Recognizing a charged face of an ATP-NAD kinase with a nanobody

A protein surface that mixes charged and nonpolar groups poses a double problem: a binder must cover the nonpolar parts without stranding charges that were comfortable in water. This site, on an ATP-NAD kinase from Haloferacales, set acidic side chains and arginines among prolines and aromatic rings, across several strands and adjoining loops. All structures and binding effects described here came from computation, not experiment.

The target sequence, possibly a single domain of the enzyme, was: MKFAVVGDESVGTAVRDAGATVVPPNDAEDADAVVAVGEASVSAIALDSTWDCPVLPVDCGMPWSVPHRRLEAHLAPILAGEGRVVDYPTLSVRVEGDHAGRALFDAMLVTSEPAHISEYGVAHASTAVPFSAGVDDDSVDDSTVVSDDDDTDDVWTPVDEFRADGVVVATPLGSSGYARATGGAVVGPDAGVAVVPVSPYATQNDSWVFQPPLRLTVERDDAPVSLVVDTEVAREVAPFESVVVERDDTVPLLLG

The starting nanobody, numbered sequentially like the target, was: QVQLVESGGGLVQAGGSLRLSCAASGSTSSIKADGWYRQAPGKQRDFLAVIYSDGDPYYADSVKGRFTISRDNAKNTAYLQMNSLKVEDTAVYYCAAKLKTDWSTLYWGQGTQVTVSS

The predicted pose of the binder on its target:
Amino acid sequence: MKFAVVGDESVGTAVRDAGATVVPPNDAEDADAVVAVGEASVSAIALDSTWDCPVLPVDCGMPWSVPHRRLEAHLAPILAGEGRVVDYPTLSVRVEGDHAGRALFDAMLVTSEPAHISEYGVAHASTAVPFSAGVDDDSVDDSTVVSDDDDTDDVWTPVDEFRADGVVVATPLGSSGYARATGGAVVGPDAGVAVVPVSPYATQNDSWVFQPPLRLTVERDDAPVSLVVDTEVAREVAPFESVVVERDDTVPLLLG
Amino acid sequence: QVQLVESGGGLVQAGGSLRLSCAASGSTSSIKADGWYRQAPGKQRDFLAVIYSDGDPYYADSVKGRFTISRDNAKNTAYLQMNSLKVEDTAVYYCAAKLKTDWSTLYWGQGTQVTVSS
């Protein structure tokens, strides 16, 4: 089995000691998988569309990553043909329809100044499936009529509006990081995304799990609000601008 | 439901001034805030200013000191006073409103053209 190693050359020794071949990072096309050391390397590889193989995360300090010291033992079952590839969703983030970034871990709206509180709105797009299974049933008479008379705009269902330092939307992969630290649940790869208010003003402690797409808005700001995608400030977000978070291509992780 | 109509756009020389109006009709007592945005051809829509129903204004850095937003509650009209206009201010200007009771809906006007000539 051939591995490319990115982020720390010393990890290559553990890969060879496990009985695998290490290939140069420039030969990514020849690799069966990429060992990516640290969050920065995982993000760089996972979001690079030129890679066509699964990523094995090492030393990210997260439940989904393997500590370097355990890597050789972790590789043993993989080299024996017992490895699993799990596809994790990523998120595309748009502001007023224009691409603003791609999240491997999370996207967040946050006030840029301490002790300032903004109001945030969260909505999700519900997709109604027409009930037409060939069964006549008077009980479906209570089905809600979707307003769809003349406009092709998406229908957004309000979730909540709240005062907080911010709001974070975390992928399954990112749900074990910052979003969890702020009170959110860890989310499985097929379960949706975590939506978590950051330091809410009231004693409210609600958080949610939804399938994308989601819409975030700044309803009122006391200071500038930034959109942060993973660790990078993408832009400021003005009052009433729509931030839409949609499912993007998956990232294959190699698990033992 | 709220309907918004912009007026006061037109052609102006660089360094000049214009005052845009946004007249609201319908359920206007539920308006939470009124905002002004602009869009030049081929560009993204830019936020300019917002005024909340309590009279508190907020401005984008790009227009601070040149533009002033205000509201006449008796007339249900928001205004954008634009001074020291530059050629780069040429755009279609839109007003928008958000309601207290339906925070998920943003109402837009049809837009008014502002052209600044050198």

In the starting model, the binder's Ala33, Phe47, Val50 and Leu106 gathered around the target's Ala238, Pro239 and Phe240, while Trp103 of CDR3 lay across a neighboring stretch of strands. Binder lysines paired with target glutamates, and two CDR2 aspartates paired with the target's Arg220. Each candidate carried one or more swaps in the binder and was compared with its parent, the best design up to that point.

The first candidate, Y58K in CDR2, was predicted to stabilize the complex. Tyr58 had rested on the target's Asp221 and Pro239, whereas the lysine only grazed Asp221 and Asp222, and the binder's Lys32 lost a salt bridge to the target's Glu119. These sparser contacts did not explain the gain, although a positive charge plausibly suited the acidic loop. Lys58 was carried forward.

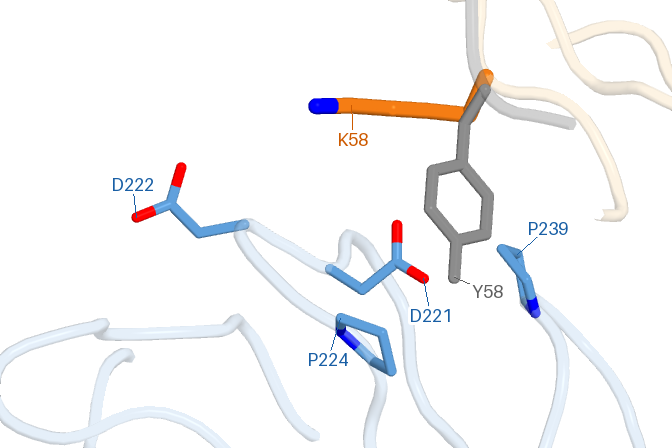
Y58K beside the target's Asp221, Asp222 and Pro239, with the old side chain in gray, the new one in orange and target residues in blue. The close-ups each come from a single predicted structure, whose polar contacts are dashed; only those that persist from model to model count as bonds in the text.

Together, D56V in CDR2 and K98R and W103F in CDR3 were expected to help. Val56 gave up the aspartate's salt bridge to the target's Arg220. Arg98 kept the lysine's pairing with target Glu219 and its packing on Phe240, despite coming near the like-charged Arg215. Phe103 covered the same target residues as the tryptophan (Gly121, Val122, Pro158, Asp160 and Glu161) and added a backbone hydrogen bond to Arg215, while the binder's Ser104 settled against target Trp156. CDR3 may have fitted more closely, but no single swap could be credited. All three entered the parent.

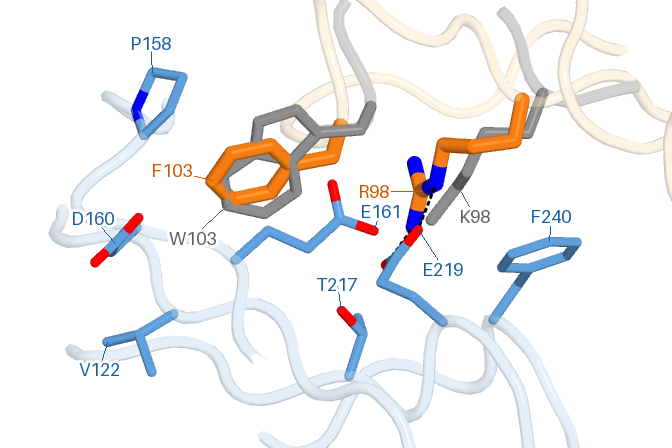
W103F and K98R among the target's Val122, Pro158, Glu161, Glu219 and Phe240.

A candidate combining Y52G in CDR2 with F103L and S104D was predicted to destabilize the complex severely. It had no reliable pose, so only the parent's contacts could be read. There, Tyr52 lay on the target's Arg220 and hydrogen-bonded to the backbone of Glu219, while Ser104 touched target Trp156 and Pro158. Removing two rings and putting a charge beside nonpolar groups could each have been costly.

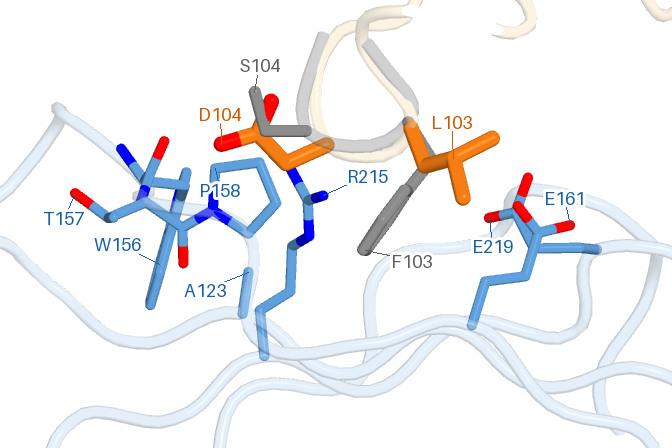
F103L and S104D, laid onto the parent's pose, near the target's Trp156, Pro158, Glu161 and Arg215.

K58M, F103P and S104D were jointly expected to hurt badly, and the model could not place this binder with confidence. In the parent, Lys58 had come to hydrogen-bond with the backbone of target Asp221 and Asp222, which a methionine side chain could not do. Proline at 103 removed both the aromatic ring and the backbone NH. The share of each swap remained unknown.

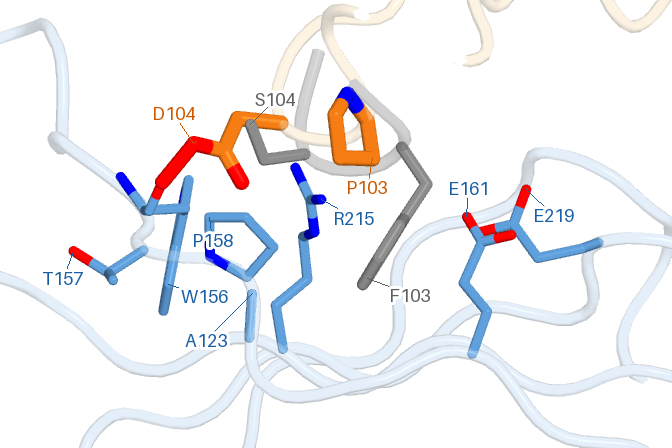
F103P and S104D with the target's Trp156, Pro158, Glu161 and Arg215.

For R98Y alone, the prediction was a strong destabilization. No dependable pose emerged. Tyrosine might have packed on the target's Phe240, but it could not replace the salt bridge to Glu219. Since lysine and arginine had both made that bridge, the position appeared to need a positive charge.

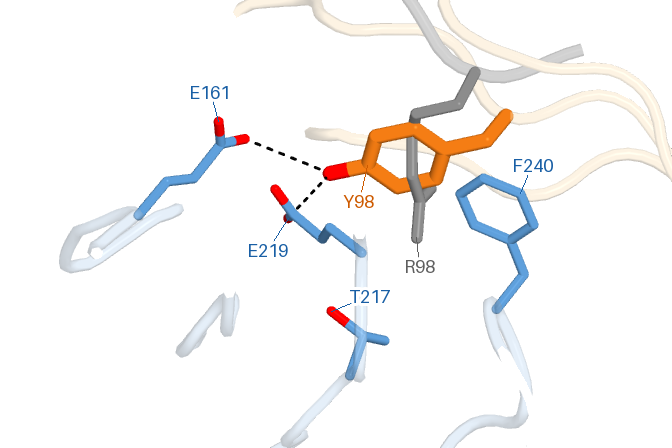
R98Y near the target's Glu161, Glu219 and Phe240.

F103S was expected to hurt greatly. The serine made a hydrogen bond to the target's Glu161 but abandoned the ring's broad packing and the backbone bond to Arg215. Elsewhere, the binder's Tyr52 lost its bond to target Glu219, and its Tyr37 gained contact with target Phe240. A small polar group was apparently poor compensation for so much uncovered surface.

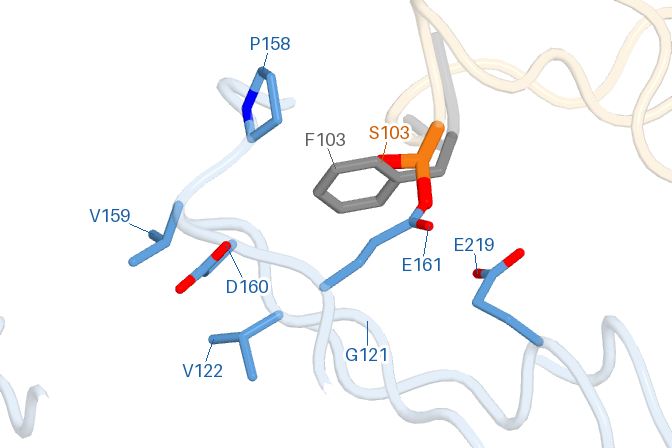
F103S against the target's Gly121, Val122, Pro158, Asp160 and Glu161.

With Y52K, the complex was predicted to be much less stable. The pose became uncertain. Where tyrosine had laid a neutral ring against the target's Arg220, lysine would have brought a second positive charge, so repulsion and lost packing were both likely causes. An acidic surface overall did not make every position suitable for lysine.

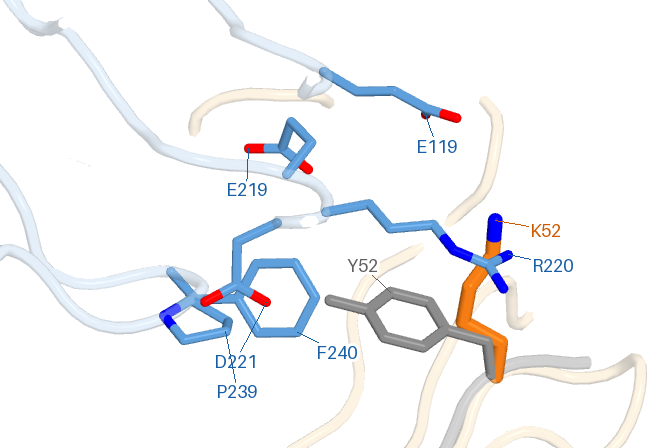
Y52K, laid onto the parent's pose, near the target's Glu219, Arg220 and Asp221.

The combination of A33Y in CDR1 with V56W and F103S was expected to hurt substantially, and it yielded no trustworthy pose. Ala33 had sat against the target's Phe240, perhaps with little room for a ring, while Val56 had only brushed Arg220. Because F103S had already fared poorly alone, the result said little about the two enlargements.

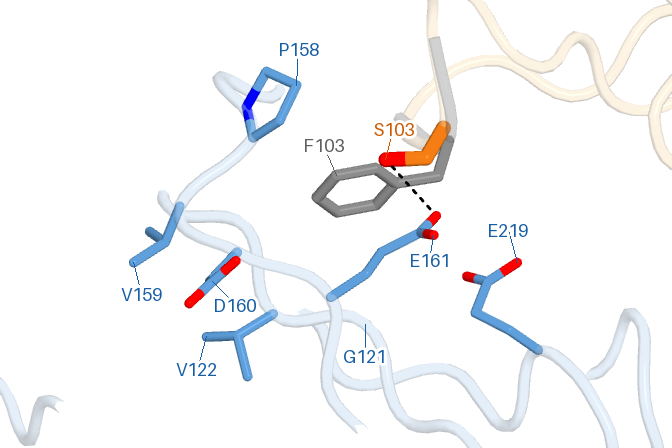
F103S with the target's Val122, Pro158, Asp160 and Glu161.

Restoring the original tyrosine through K58Y was predicted to destabilize the complex sharply. The lysine's hydrogen bonds to the backbone of target Asp221 and Asp222 were removed, and no convincing pose remained. Both directions of this swap thus favored lysine, probably because its flexible, charged tip suited the loop's carbonyl oxygens and acidic surroundings.

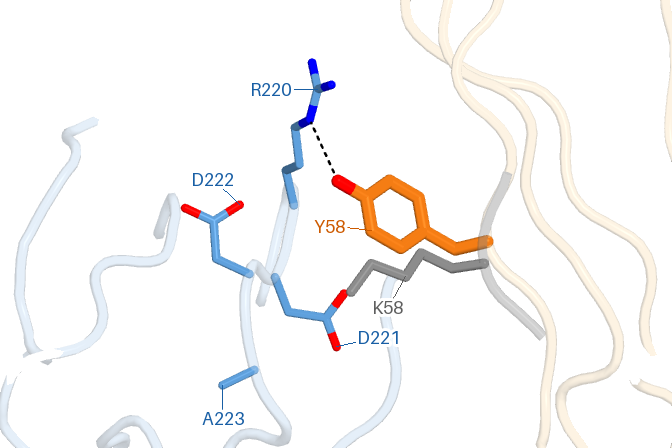
K58Y beside the target's Arg220, Asp221 and Asp222.

A large destabilization was predicted for K32N in CDR1. Lys32 had formed salt bridges with the target's Glu161 and Glu219, whereas the shorter, neutral asparagine held no lasting contact. Neighbors shifted too: the binder's Tyr52 traded its bond to target Glu219 for one to Asp221, and its Phe103 lost the backbone bond to target Arg215. The lysine seemed both to balance the two carboxylates and to hold nearby contacts in register.

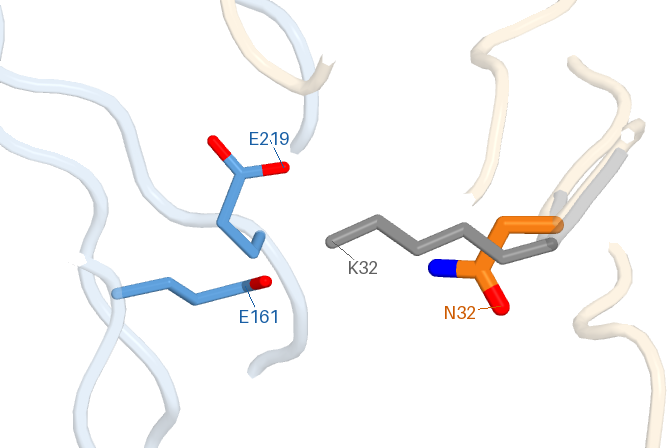
K32N facing the target's Glu161 and Glu219.

Y52K, S104I and L106I in one candidate were expected to hurt considerably. The binder could not be positioned reliably. Leu106 had packed on the target's Phe240 and Ser104 on Trp156 and Pro158, but whether isoleucine suited either CDR3 position was obscured by Y52K, which had been damaging by itself.

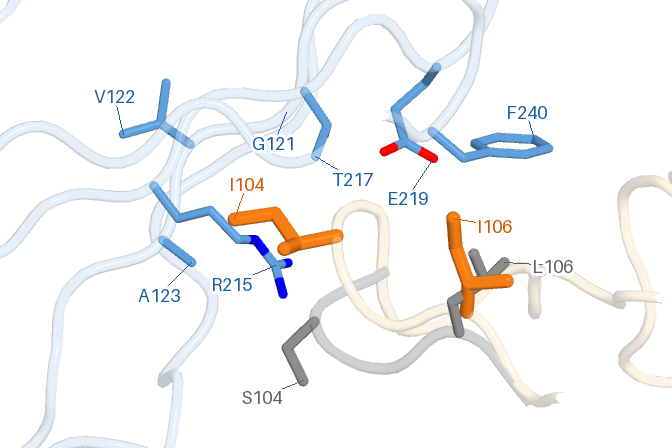
S104I and L106I, laid onto the parent's pose, near the target's Ala123, Arg215, Glu219 and Phe240.

S104V was expected to help. Valine gave up the serine's hydrogen bond to the backbone of target Trp156, yet kept the packing on Trp156 and Pro158 and its own backbone bond to Arg215. A small, branched, nonpolar side chain probably matched those two rings better than a hydroxyl did. This candidate became the parent.

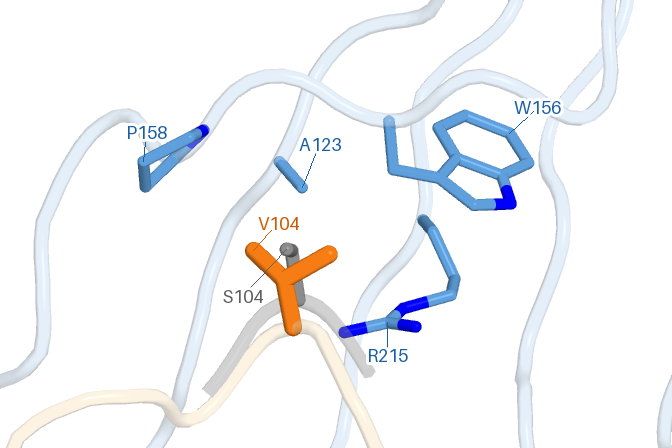
S104V against the target's Ala123, Trp156, Pro158 and Arg215.

On its own, F103L was predicted to destabilize the complex. Leucine still reached the target's Pro158 and Glu161, but no longer touched Gly121, Val122, Asp160 or Glu219, and the backbone bond to Arg215 disappeared. The binder's Val50 also left target Phe240. Nonpolar character alone seemed insufficient without the breadth of a flat ring.

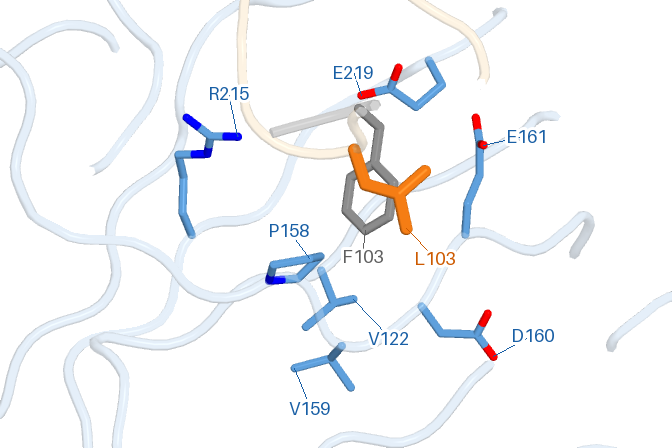
F103L near the target's Val122, Pro158, Asp160, Glu161 and Arg215.

Made together, D54L in CDR2, R98F and F103L were expected to hurt severely. No credible pose was found. The first two swaps removed the binder's salt bridges from Asp54 to target Arg220 and from Arg98 to target Glu219. The penalty exceeded that of F103L alone, suggesting that at least one of the added nonpolar side chains was a poor substitute for a charge.

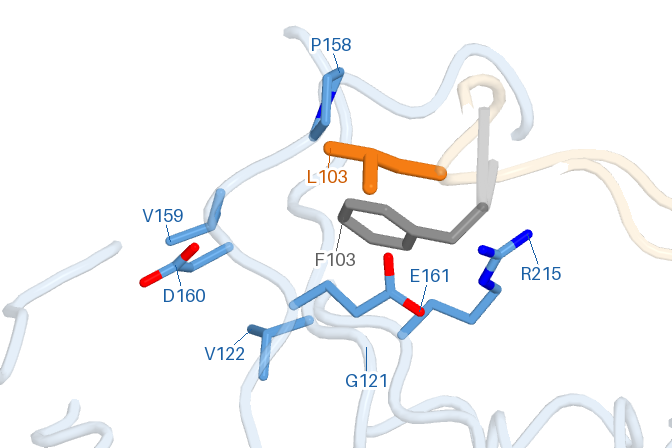
F103L, laid onto the parent's pose, with the target's Gly121, Val122, Pro158 and Glu161.

The single swap D54Y was predicted to leave the complex far less stable, with no well-defined pose. Since the replacement of Asp56, Asp54 had been the binder's only acidic partner for the target's Arg220. Tyrosine can stack against arginine, but here the charge pairing appeared to matter more.

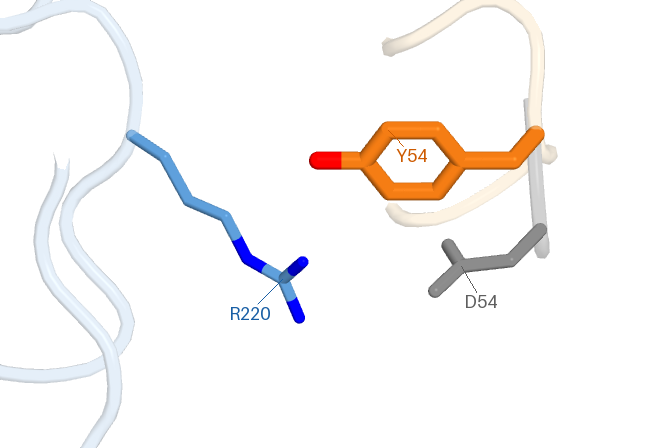
D54Y beside the target's Arg220.

K32R was expected to hurt. Arginine retained the salt bridges to the target's Glu161 and Glu219, so the contacts offered no clear explanation. Its broader guanidinium group may have fitted between the carboxylates less comfortably than the compact amine of lysine.

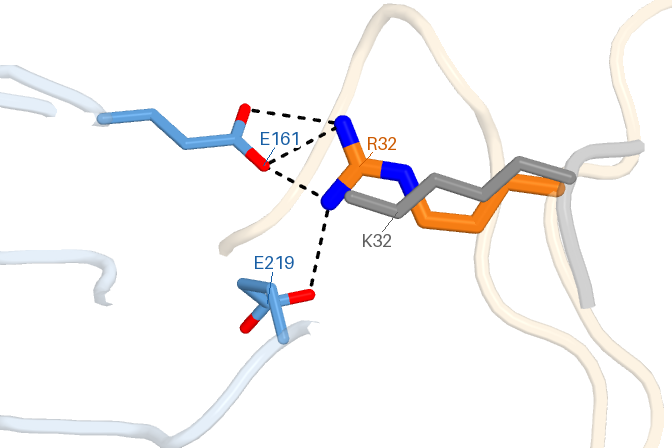
K32R with the target's Glu161 and Glu219.

F103Y was predicted to cause a major destabilization. The tyrosine kept much of the ring's packing and gained a hydrogen bond to the backbone of target Asp160, but lost contact with Val122 and the backbone bond to Arg215. The binder's Tyr52 also lost its bond to target Glu219. As the larger tryptophan had been accommodated at the start, bulk alone was an unlikely cause; satisfying the hydroxyl may have drawn the ring out of position.

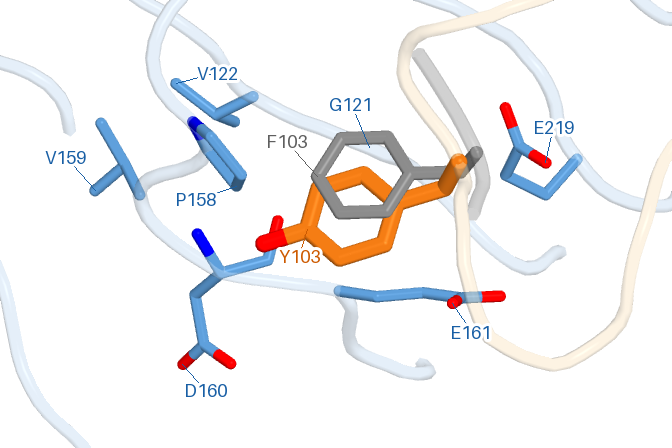
F103Y among the target's Gly121, Val122, Pro158, Asp160 and Glu161.

The best design overall was the S104V candidate, which also carried D56V, Y58K, K98R and W103F. It was predicted to form a much more stable complex than the starting nanobody, although confidence in its modelled interface was only moderate.

Its sequence was: QVQLVESGGGLVQAGGSLRLSCAASGSTSSIKADGWYRQAPGKQRDFLAVIYSDGVPKYADSVKGRFTISRDNAKNTAYLQMNSLKVEDTAVYYCAARLKTDFVTLYWGQGTQVTVSS

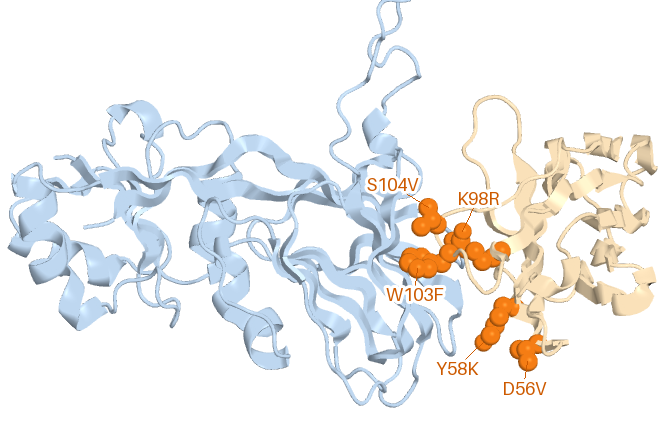
The whole final complex, with the target in pale blue, the binder in pale orange and the side chains that differ from the start as orange spheres.

The predictions favored a binder that answered this target's charges one site at a time: lysine at 32 for the target's Glu161 and Glu219, a positive side chain at 98 for Glu219, lysine at 58 for the Asp221–Asp222 loop, and aspartate at 54 with tyrosine at 52 for Arg220. In CDR3 they favored phenylalanine at 103, spread over the target's Gly121, Val122 and Pro158, and a small nonpolar valine at 104 against Trp156 and Pro158. The binder's Ala33, Tyr37, Phe47, Val50 and Leu106 held the target's Ala238–Phe240 loop, though none was varied alone. The changes to avoid, on these predictions, were neutralizing the charges at 32, 54, 58 or 98, exchanging Lys32 for arginine, placing lysine at 52, and removing the ring at 103 or giving it a hydroxyl.